Mutations in a minibinder against Marinococcus kinase-associated protein B

A tryptophan on a strand, with several lysines nearby, marks this site on kinase-associated protein B from Marinococcus. The binder is a helical miniprotein of 90 residues. The structures and binding effects below, however plausible, are computed rather than measured.

Target sequence: MEQYRFPYKSGVYVGIPVKENPEQWLMEVQIVLEHPRQGDLHQPKKTNVPIFHERRALAEKEKIWVQKKAVKPLETVPDMTYKESLRQAFDAYEQELESKEDEFSQKSLKTLHAVKADYERQKLL

Starting binder: MKEKIKKKLKEIKYILDELKEYSDDVKNAYGVVEELVKELEEVEGEDEELHESIKNQVKILIRRKIDFVSVNKKLGEEVYKLLLEILKLL

The predicted pose of the binder on its target:
Amino acid sequence: MEQYRFPYKSGVYVGIPVKENPEQWLMEVQIVLEHPRQGDLHQPKKTNVPIFHERRALAEKEKIWVQKKAVKPLETVPDMTYKESLRQAFDAYEQELESKEDEFSQKSLKTLHAVKADYERQKLL
Amino acid sequence: MKEKIKKKLKEIKYILDELKEYSDDVKNAYGVVEELVKELEEVEGEDEELHESIKNQVKILIRRKIDFVSVNKKLGEEVYKLLLEILKLL
């Protein structure tokens, strides 16, 4: 089966198409390339929002509908397990947030630490 | 077991169908549940691979409780309850 790169809620993943409809693919997640951003996607970089969302990466083998236009072929697929990919994507995002001093980044970091605890309970990290 | 799981997934589907126009996350979950129902309708008897796939997707949907409750607390909690019931059957 061919592997593809696709976005979902600011996260980026590698997966395979398992079903389709005219405009969408049902993608099955294999690995995480970029961890999703915390907070409101419609009001990016704002802390005073009705809900500051905790956002977990899509799970291994999670099935999710994605617009075909957003799905891109891959030339090279990283040789990683899901767990390894989640660690790498999480650490990169955490380091990015730790390097910034603005209120949004700090609130995002606190929110991400709650997400981290959940990953640790699941033994994903 | 198949008929009990299918009935509960259909109840979830009907609730999500009602909520889906208010949230892209709910609309996506509706589509996922719809495919699970279709797969159960297409398979004769009990299929362990399909049941394992359903169990995995149900566990994932359980963790998405906030997506449903944020749109409608009562209906979102009913979805969560039904997902837990399916998990107990599997």
């Amino acid at each position: 089966m061919e592997q593809y790169r696709f976005p979902y809620k600011s996260g980026v993943y590698v997966g395979i198409p398992v079903k389709e409809n005219p405009e969408q693919w049902l993608m099955e997640v294999q690995i995480v390339l970029e961890h999703p951003r915390q907070g409101d996607l419609h009001q990016p970089k704002k802390t005073n929002v009705p809900i500051f969302h905790e956002r977990r990466a899509l799970a291994e083998k999670e099935k999710i509908w994605v617009q075909k236009k957003a799905v891109k072929p891959l030339e090279t697929v990283p040789d990683m397990t899901y767990k390894e990919s989640l660690r790498q994507a999480f650490d990169a995002y955490e380091q990015e947030l730790e390097s910034k001093e603005d209120e949004f980044s700090q609130k995002s970091l606190k929110t991400l630490h709650a997400v981290k605890a959940d990953y640790e309970r699941q033994k994903l990290l | 077991m198949k008929e009990k799981i299918k009935k509960k997934l259909k109840e979830i589907k009907y609730i999500l169908d009602e909520l889906k126009e208010y949230s892209d996350d709910v609309k996506n979950a509706y589509g996922v549940v719809e495919e699970l129902v279709k797969e159960l309708e297409e398979v004769e008897g009990e299929d362990e691979e399909l049941h394992e796939s359903i169990k995995n997707q149900v566990k994932i949907l359980i963790r998405r409780k906030i997506d449903f409750v944020s749109v409608n607390k009562k209906l979102g909690e009913e979805v969560y309850k039904l997902l837990l019931e399916i998990l107990k059957l599997l």

At the start, binder helix 2 meets target Y8, K9, L26, I64 and W65, while helix 3 meets target A59, K61, E62, K63 and Q122. Each variant is compared with its parent, the best design so far.

1. What does N28->Q, in binder helix 2, do? Result: Predicted affinity increases, and this variant becomes the parent. Both amides rest against target I64 and W65 and hydrogen-bond to the W65 backbone, so the extra methylene may simply allow a more comfortable fit. Elsewhere, binder E35 trades its contact with W65 for a salt bridge to target K19, and binder D25 loses a hydrogen bond to target Y8.

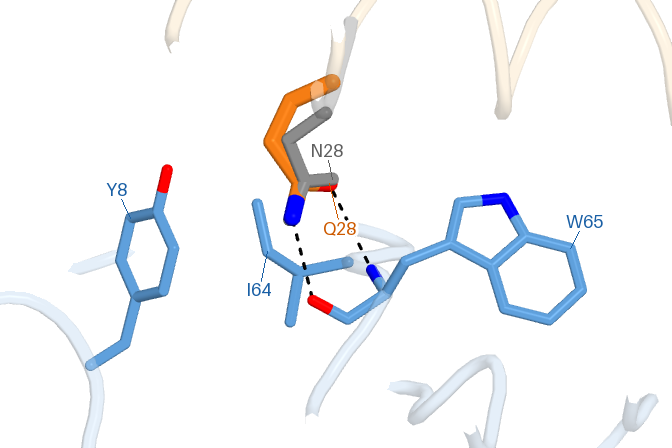
N28->Q near target Y8, I64 and W65, with the old side chain gray, the new one orange and target residues blue. In every panel, a dashed line is a polar contact in that particular model; some don't hold up in repeat predictions, and the text doesn't count them.

2. How does D25->T, also in helix 2, fare? Result: The variant is a far poorer predicted binder. D25 forms a salt bridge with K9 in a target loop, which neutral threonine cannot do. Losing that charge pair is a likely cause, though the variant has no reliable modelled placement.

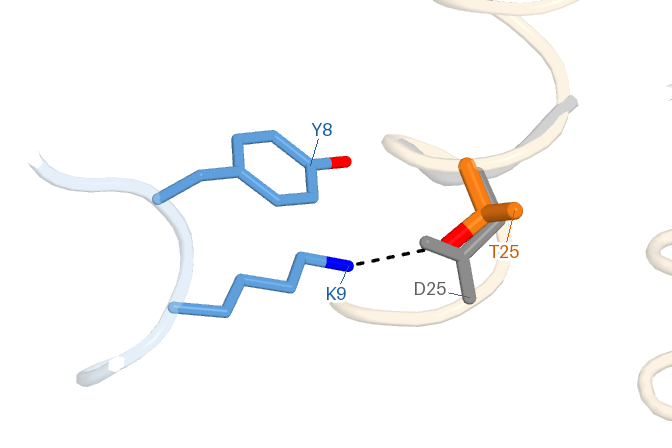
D25->T beside target Y8 and K9.

3. What follows from Q57->F in helix 3? Result: Predicted affinity decreases. Glutamine hydrogen-bonds to the backbone of target K61 and K63 and lies against K63. Phenylalanine has no polar group to offer that backbone and finds no lasting contact in exchange.

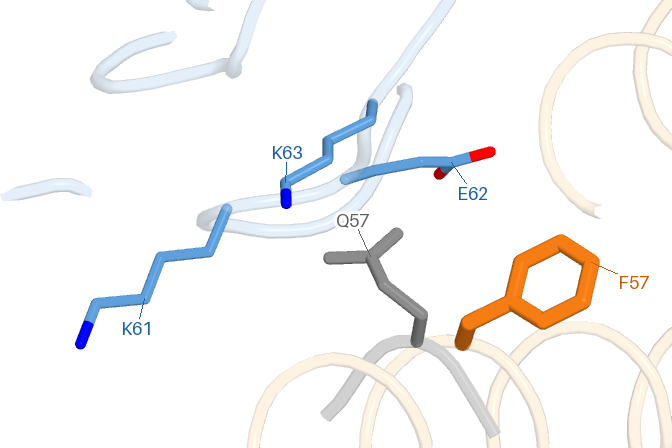
Q57->F with target K61, E62 and K63.

4. Does R63->Q, further along helix 3, matter? Result: It is predicted to be very harmful. Arginine touches and hydrogen-bonds to Q122 on a target helix. The glutamine variant cannot be placed on the target with confidence, which leaves the cause uncertain.

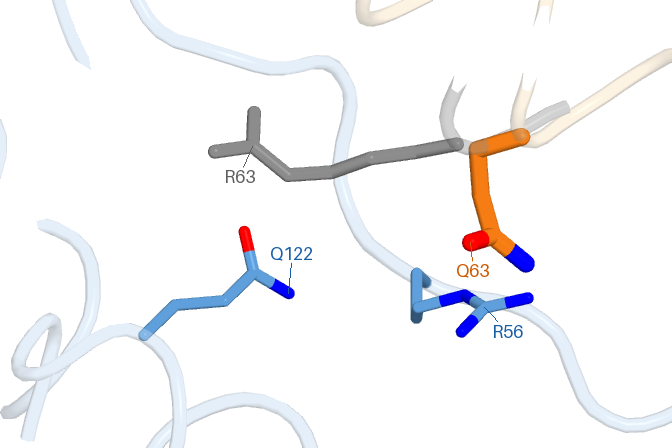
R63->Q near target R56 and Q122.

5. What happens when E39->D shortens an acid in helix 2? Result: The variant is a better predicted binder and is carried forward. Glutamate only leans on target K19, whereas aspartate forms a salt bridge with it, suggesting that the shorter chain positions the charge better. Binder E35 also gains a backbone hydrogen bond with K19 and regains contact with target W65.

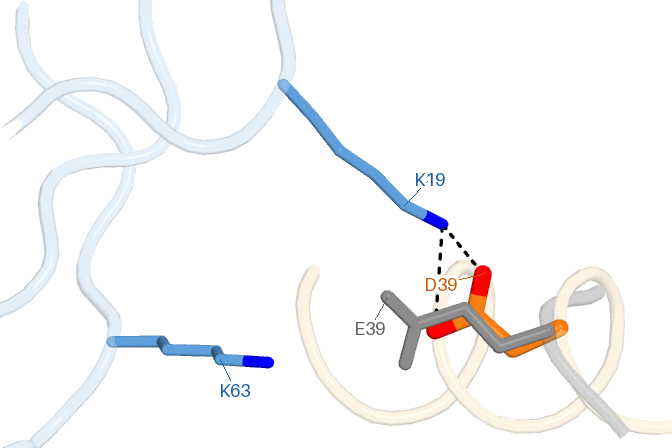
E39->D with target K19 and K63.

6. How does the reversion Q28->N compare in this parent? Result: It is far inferior by the score. Asparagine keeps the contacts with target I64 and W65 but misses target Y8, which glutamine now reaches. Binder Y14 meets target Q43, and binder E18 hydrogen-bonds to target H53 while nearing the like-charged target D40. Shorter reach and that repulsion may both contribute.

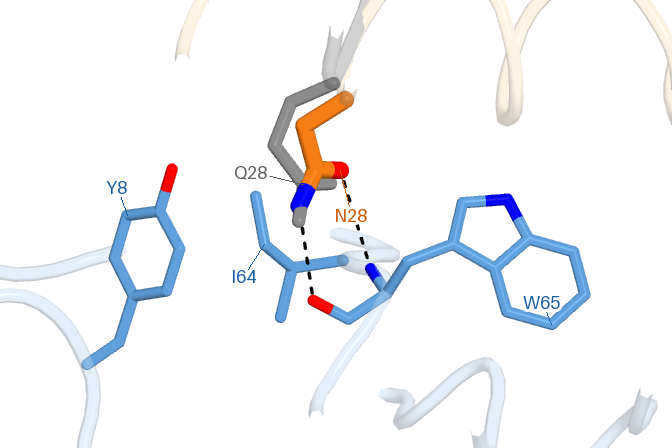
Q28->N beside target Y8, I64 and W65.

7. What is the effect of R63->S? Result: It is predicted to be harmless, and the parent stays. Arginine here has a salt bridge to target D118 as well as its contacts with target Q122, while serine makes no consistent contact. Those interactions apparently add little, so their loss alone does not explain the glutamine result in the earlier parent.

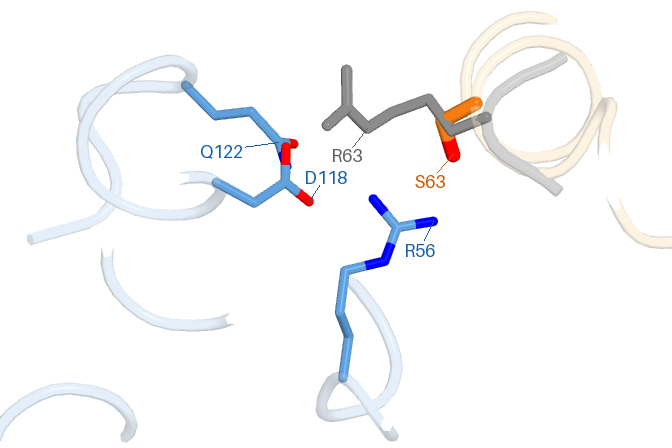
R63->S near target R56, D118 and Q122.

8. What does D39->W do in helix 2? Result: Predicted affinity decreases sharply. The salt bridge to target K19 disappears, and the indole only grazes target K63. Binder E35 also loses its backbone hydrogen bond with K19, so the ring seems to cost two polar interactions for almost no return.

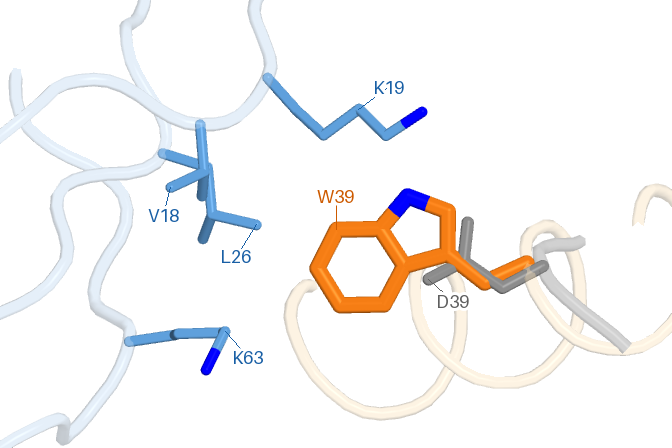
D39->W among target V18, K19, L26 and K63.

9. How does R63->M, long but uncharged, perform? Result: Predicted affinity is about unchanged, and R63 is retained. Methionine still lies against target Q122, without the hydrogen bond or the salt bridge to target D118. Again, the charge appears dispensable in this parent.

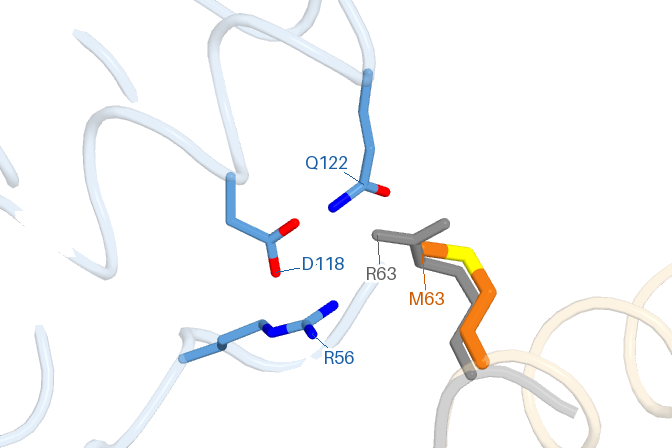
R63->M with target R56, D118 and Q122.

10. What comes of Q57->V in helix 3? Result: The variant is a poorer predicted binder. Short, nonpolar valine cannot replace the hydrogen bonds to the backbone of target K61 and K63, and holds no stable contact. Binder E35 also loses contact with target L26 and its backbone bond with target K19. As with phenylalanine, the missing amide is the likely problem.

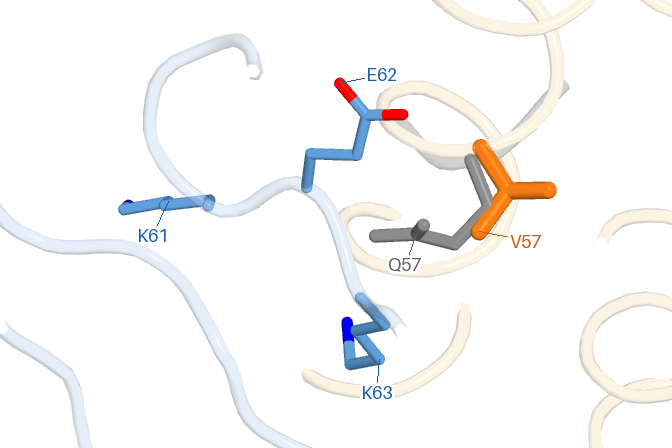
Q57->V beside target K61, E62 and K63.

11. How does Q28->L, exchanging an amide for a hydrocarbon, fare? Result: It is predicted to destabilize the complex greatly. No trustworthy bound arrangement emerges. Leucine could in principle cover target Y8, I64 and W65, but its side chain cannot hydrogen-bond to the W65 backbone, which suggests that nonpolar contact alone is insufficient.

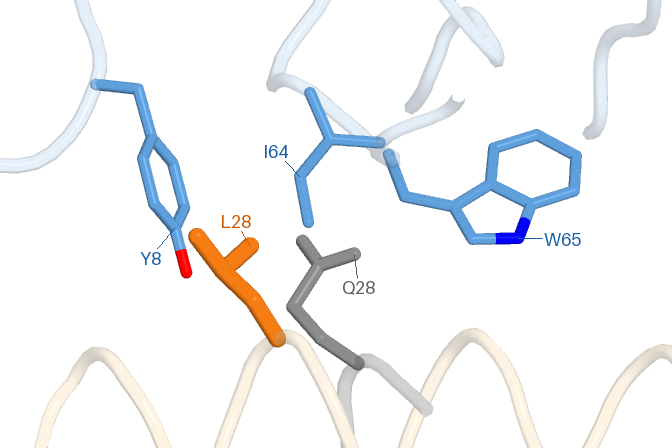
Q28->L near target Y8, I64 and W65.

12. What about D39->Y? Result: By the score, this variant is far inferior. Its position on the target is too uncertain to assign contacts. Like tryptophan, tyrosine adds bulk and removes the charge that pairs with target K19, and either change could be responsible.

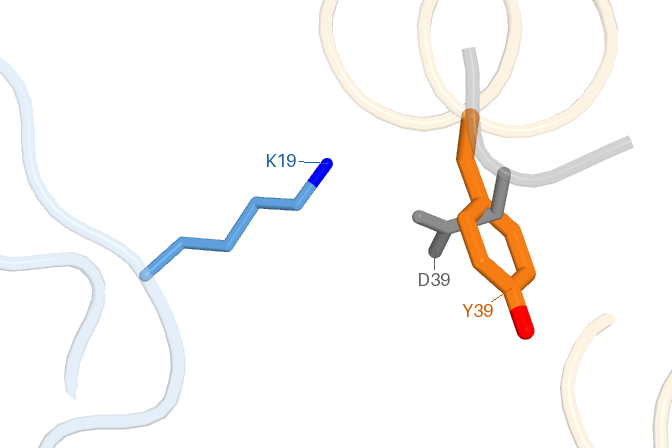
D39->Y beside target K19.

13. What happens when Q57->D puts an acid in helix 3? Result: Predicted affinity decreases steeply. Aspartate gains a salt bridge with target K63 but gives up the hydrogen bonds to the K61 and K63 backbone. The binder shifts: its Q28 leaves target Y8, and its G31 and E35 lose backbone hydrogen bonds with target W65 and K19, respectively. One new charge pair apparently cannot repay losses along both helices.

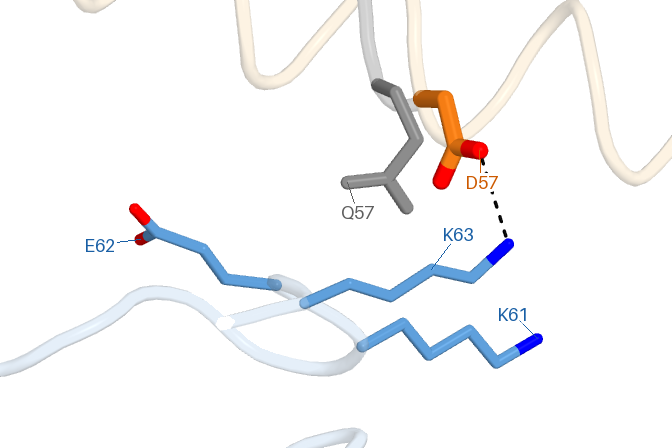
Q57->D with target K61, E62 and K63.

14. How does N56->T, next door in helix 3, compare? Result: It is predicted to be helpful, giving a new parent. Both side chains only brush target K61, so the contacts do not explain the gain.

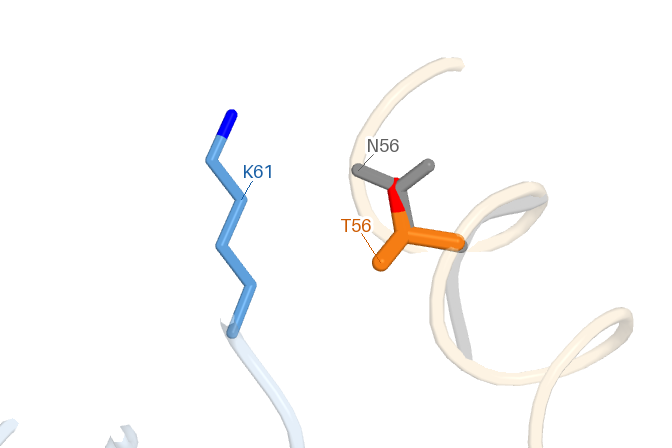
N56->T beside target K61.

15. With T56 in place, what does Q28->N do? Result: The variant is again a much poorer predicted binder. Asparagine holds target I64 and W65 but loses Y8, while binder Y14 settles against target D40, Q43 and V49. The loss of Y8 is common to both reversions, which points to reach more than to repulsion.

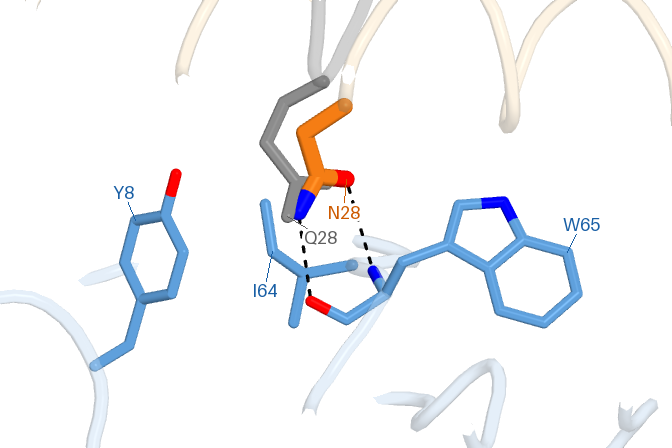
Q28->N with target Y8, I64 and W65.

16. What is the effect of E35->W in helix 2? Result: It is predicted to destabilize the complex severely. Glutamate lies across target K19, L26 and W65, with both a salt bridge and a backbone hydrogen bond to K19. Tryptophan still touches K19 and W65 but loses L26 and both polar links, which probably accounts for the drop.

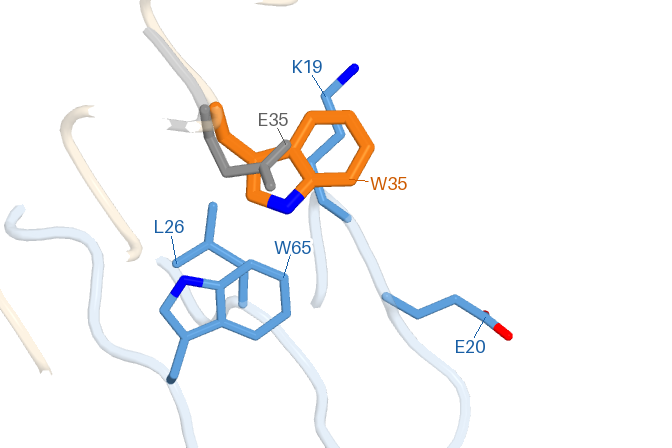
E35->W among target K19, E20, L26 and W65.

17. And a smaller ring, E35->F? Result: The variant is inferior by the score, though less so than with tryptophan. Phenylalanine contacts target K19 and L26, losing W65 and the same two polar links. It may be easier to accommodate, but neither ring replaces the acid.

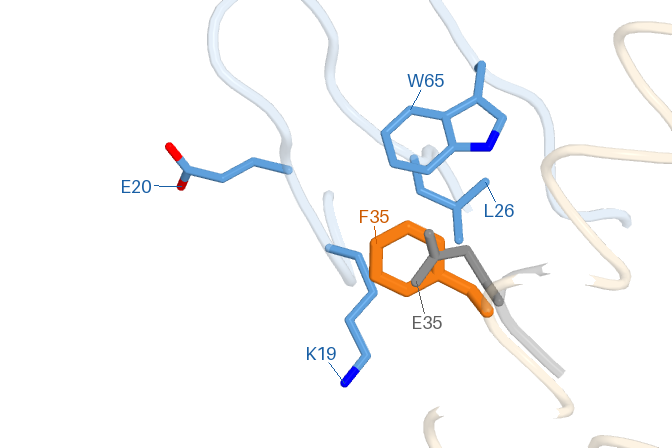
E35->F near target K19, E20, L26 and W65.

18. How does I60->Y in helix 3 fare? Result: Predicted affinity decreases greatly. Tyrosine keeps isoleucine's contacts with target A59 and E62 and adds a hydrogen bond to the backbone of target E60. However, binder R63 stops resting on target Q122 and approaches the positive target R56, and binder Q28 loses target Y8. The larger ring may disturb how the binder sits.

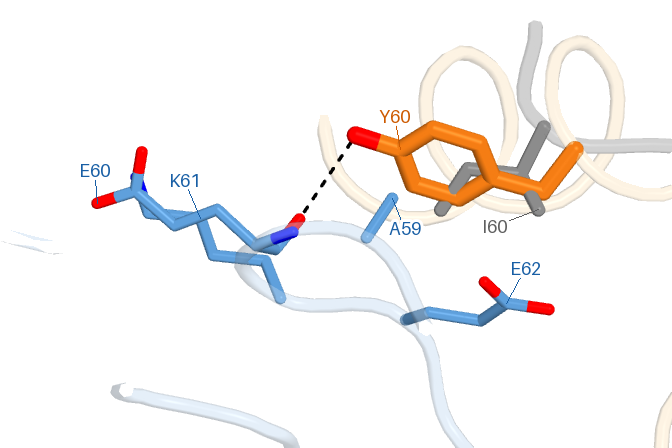
I60->Y with target A59, E60, K61 and E62.

The best design carries N28->Q + E39->D + N56->T. It is a far better predicted binder than the start, and its interface is modelled with confidence.

Final binder: MKEKIKKKLKEIKYILDELKEYSDDVKQAYGVVEELVKDLEEVEGEDEELHESIKTQVKILIRRKIDFVSVNKKLGEEVYKLLLEILKLL

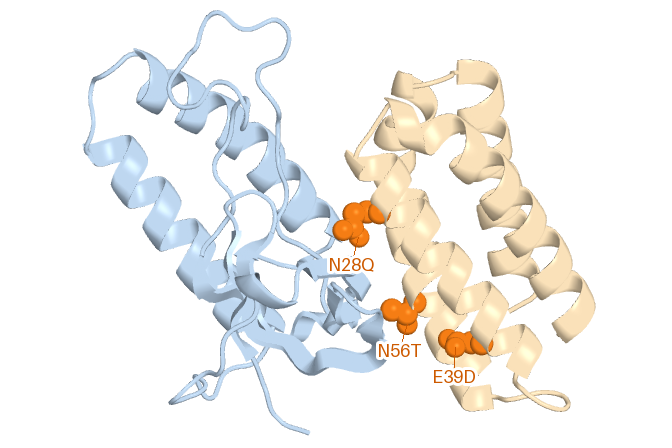
The final complex, with the target pale blue, the binder pale orange and side chains that differ from the start as orange spheres.

On binder helix 2, the predictions favor acids facing the target's lysines: D25 for K9, and E35 and the short D39 for K19. Around target W65 they favor glutamine at binder position 28, long enough to reach target Y8 and able to bond to the W65 backbone. Binder G31 adds a backbone hydrogen bond to W65, and binder V32 touches target K63, though neither is varied.

On helix 3, they favor Q57, whose amide bonds to the backbone of target K61 and K63, and the compact I60 against target A59 and E62. Binder S53, also unvaried, hydrogen-bonds to K63. Threonine is preferred to asparagine at binder position 56 for no evident reason. Binder position 63 tolerates serine or methionine, although glutamine fares badly in an earlier parent.

The predictions argue against aromatic rings at binder positions 35, 39, 57 and 60, against removing the acid at 25, and against shorter or nonpolar replacements for Q28 and Q57. They also disfavor an added salt bridge or hydrogen bond that comes at the cost of contacts across the rest of the interface.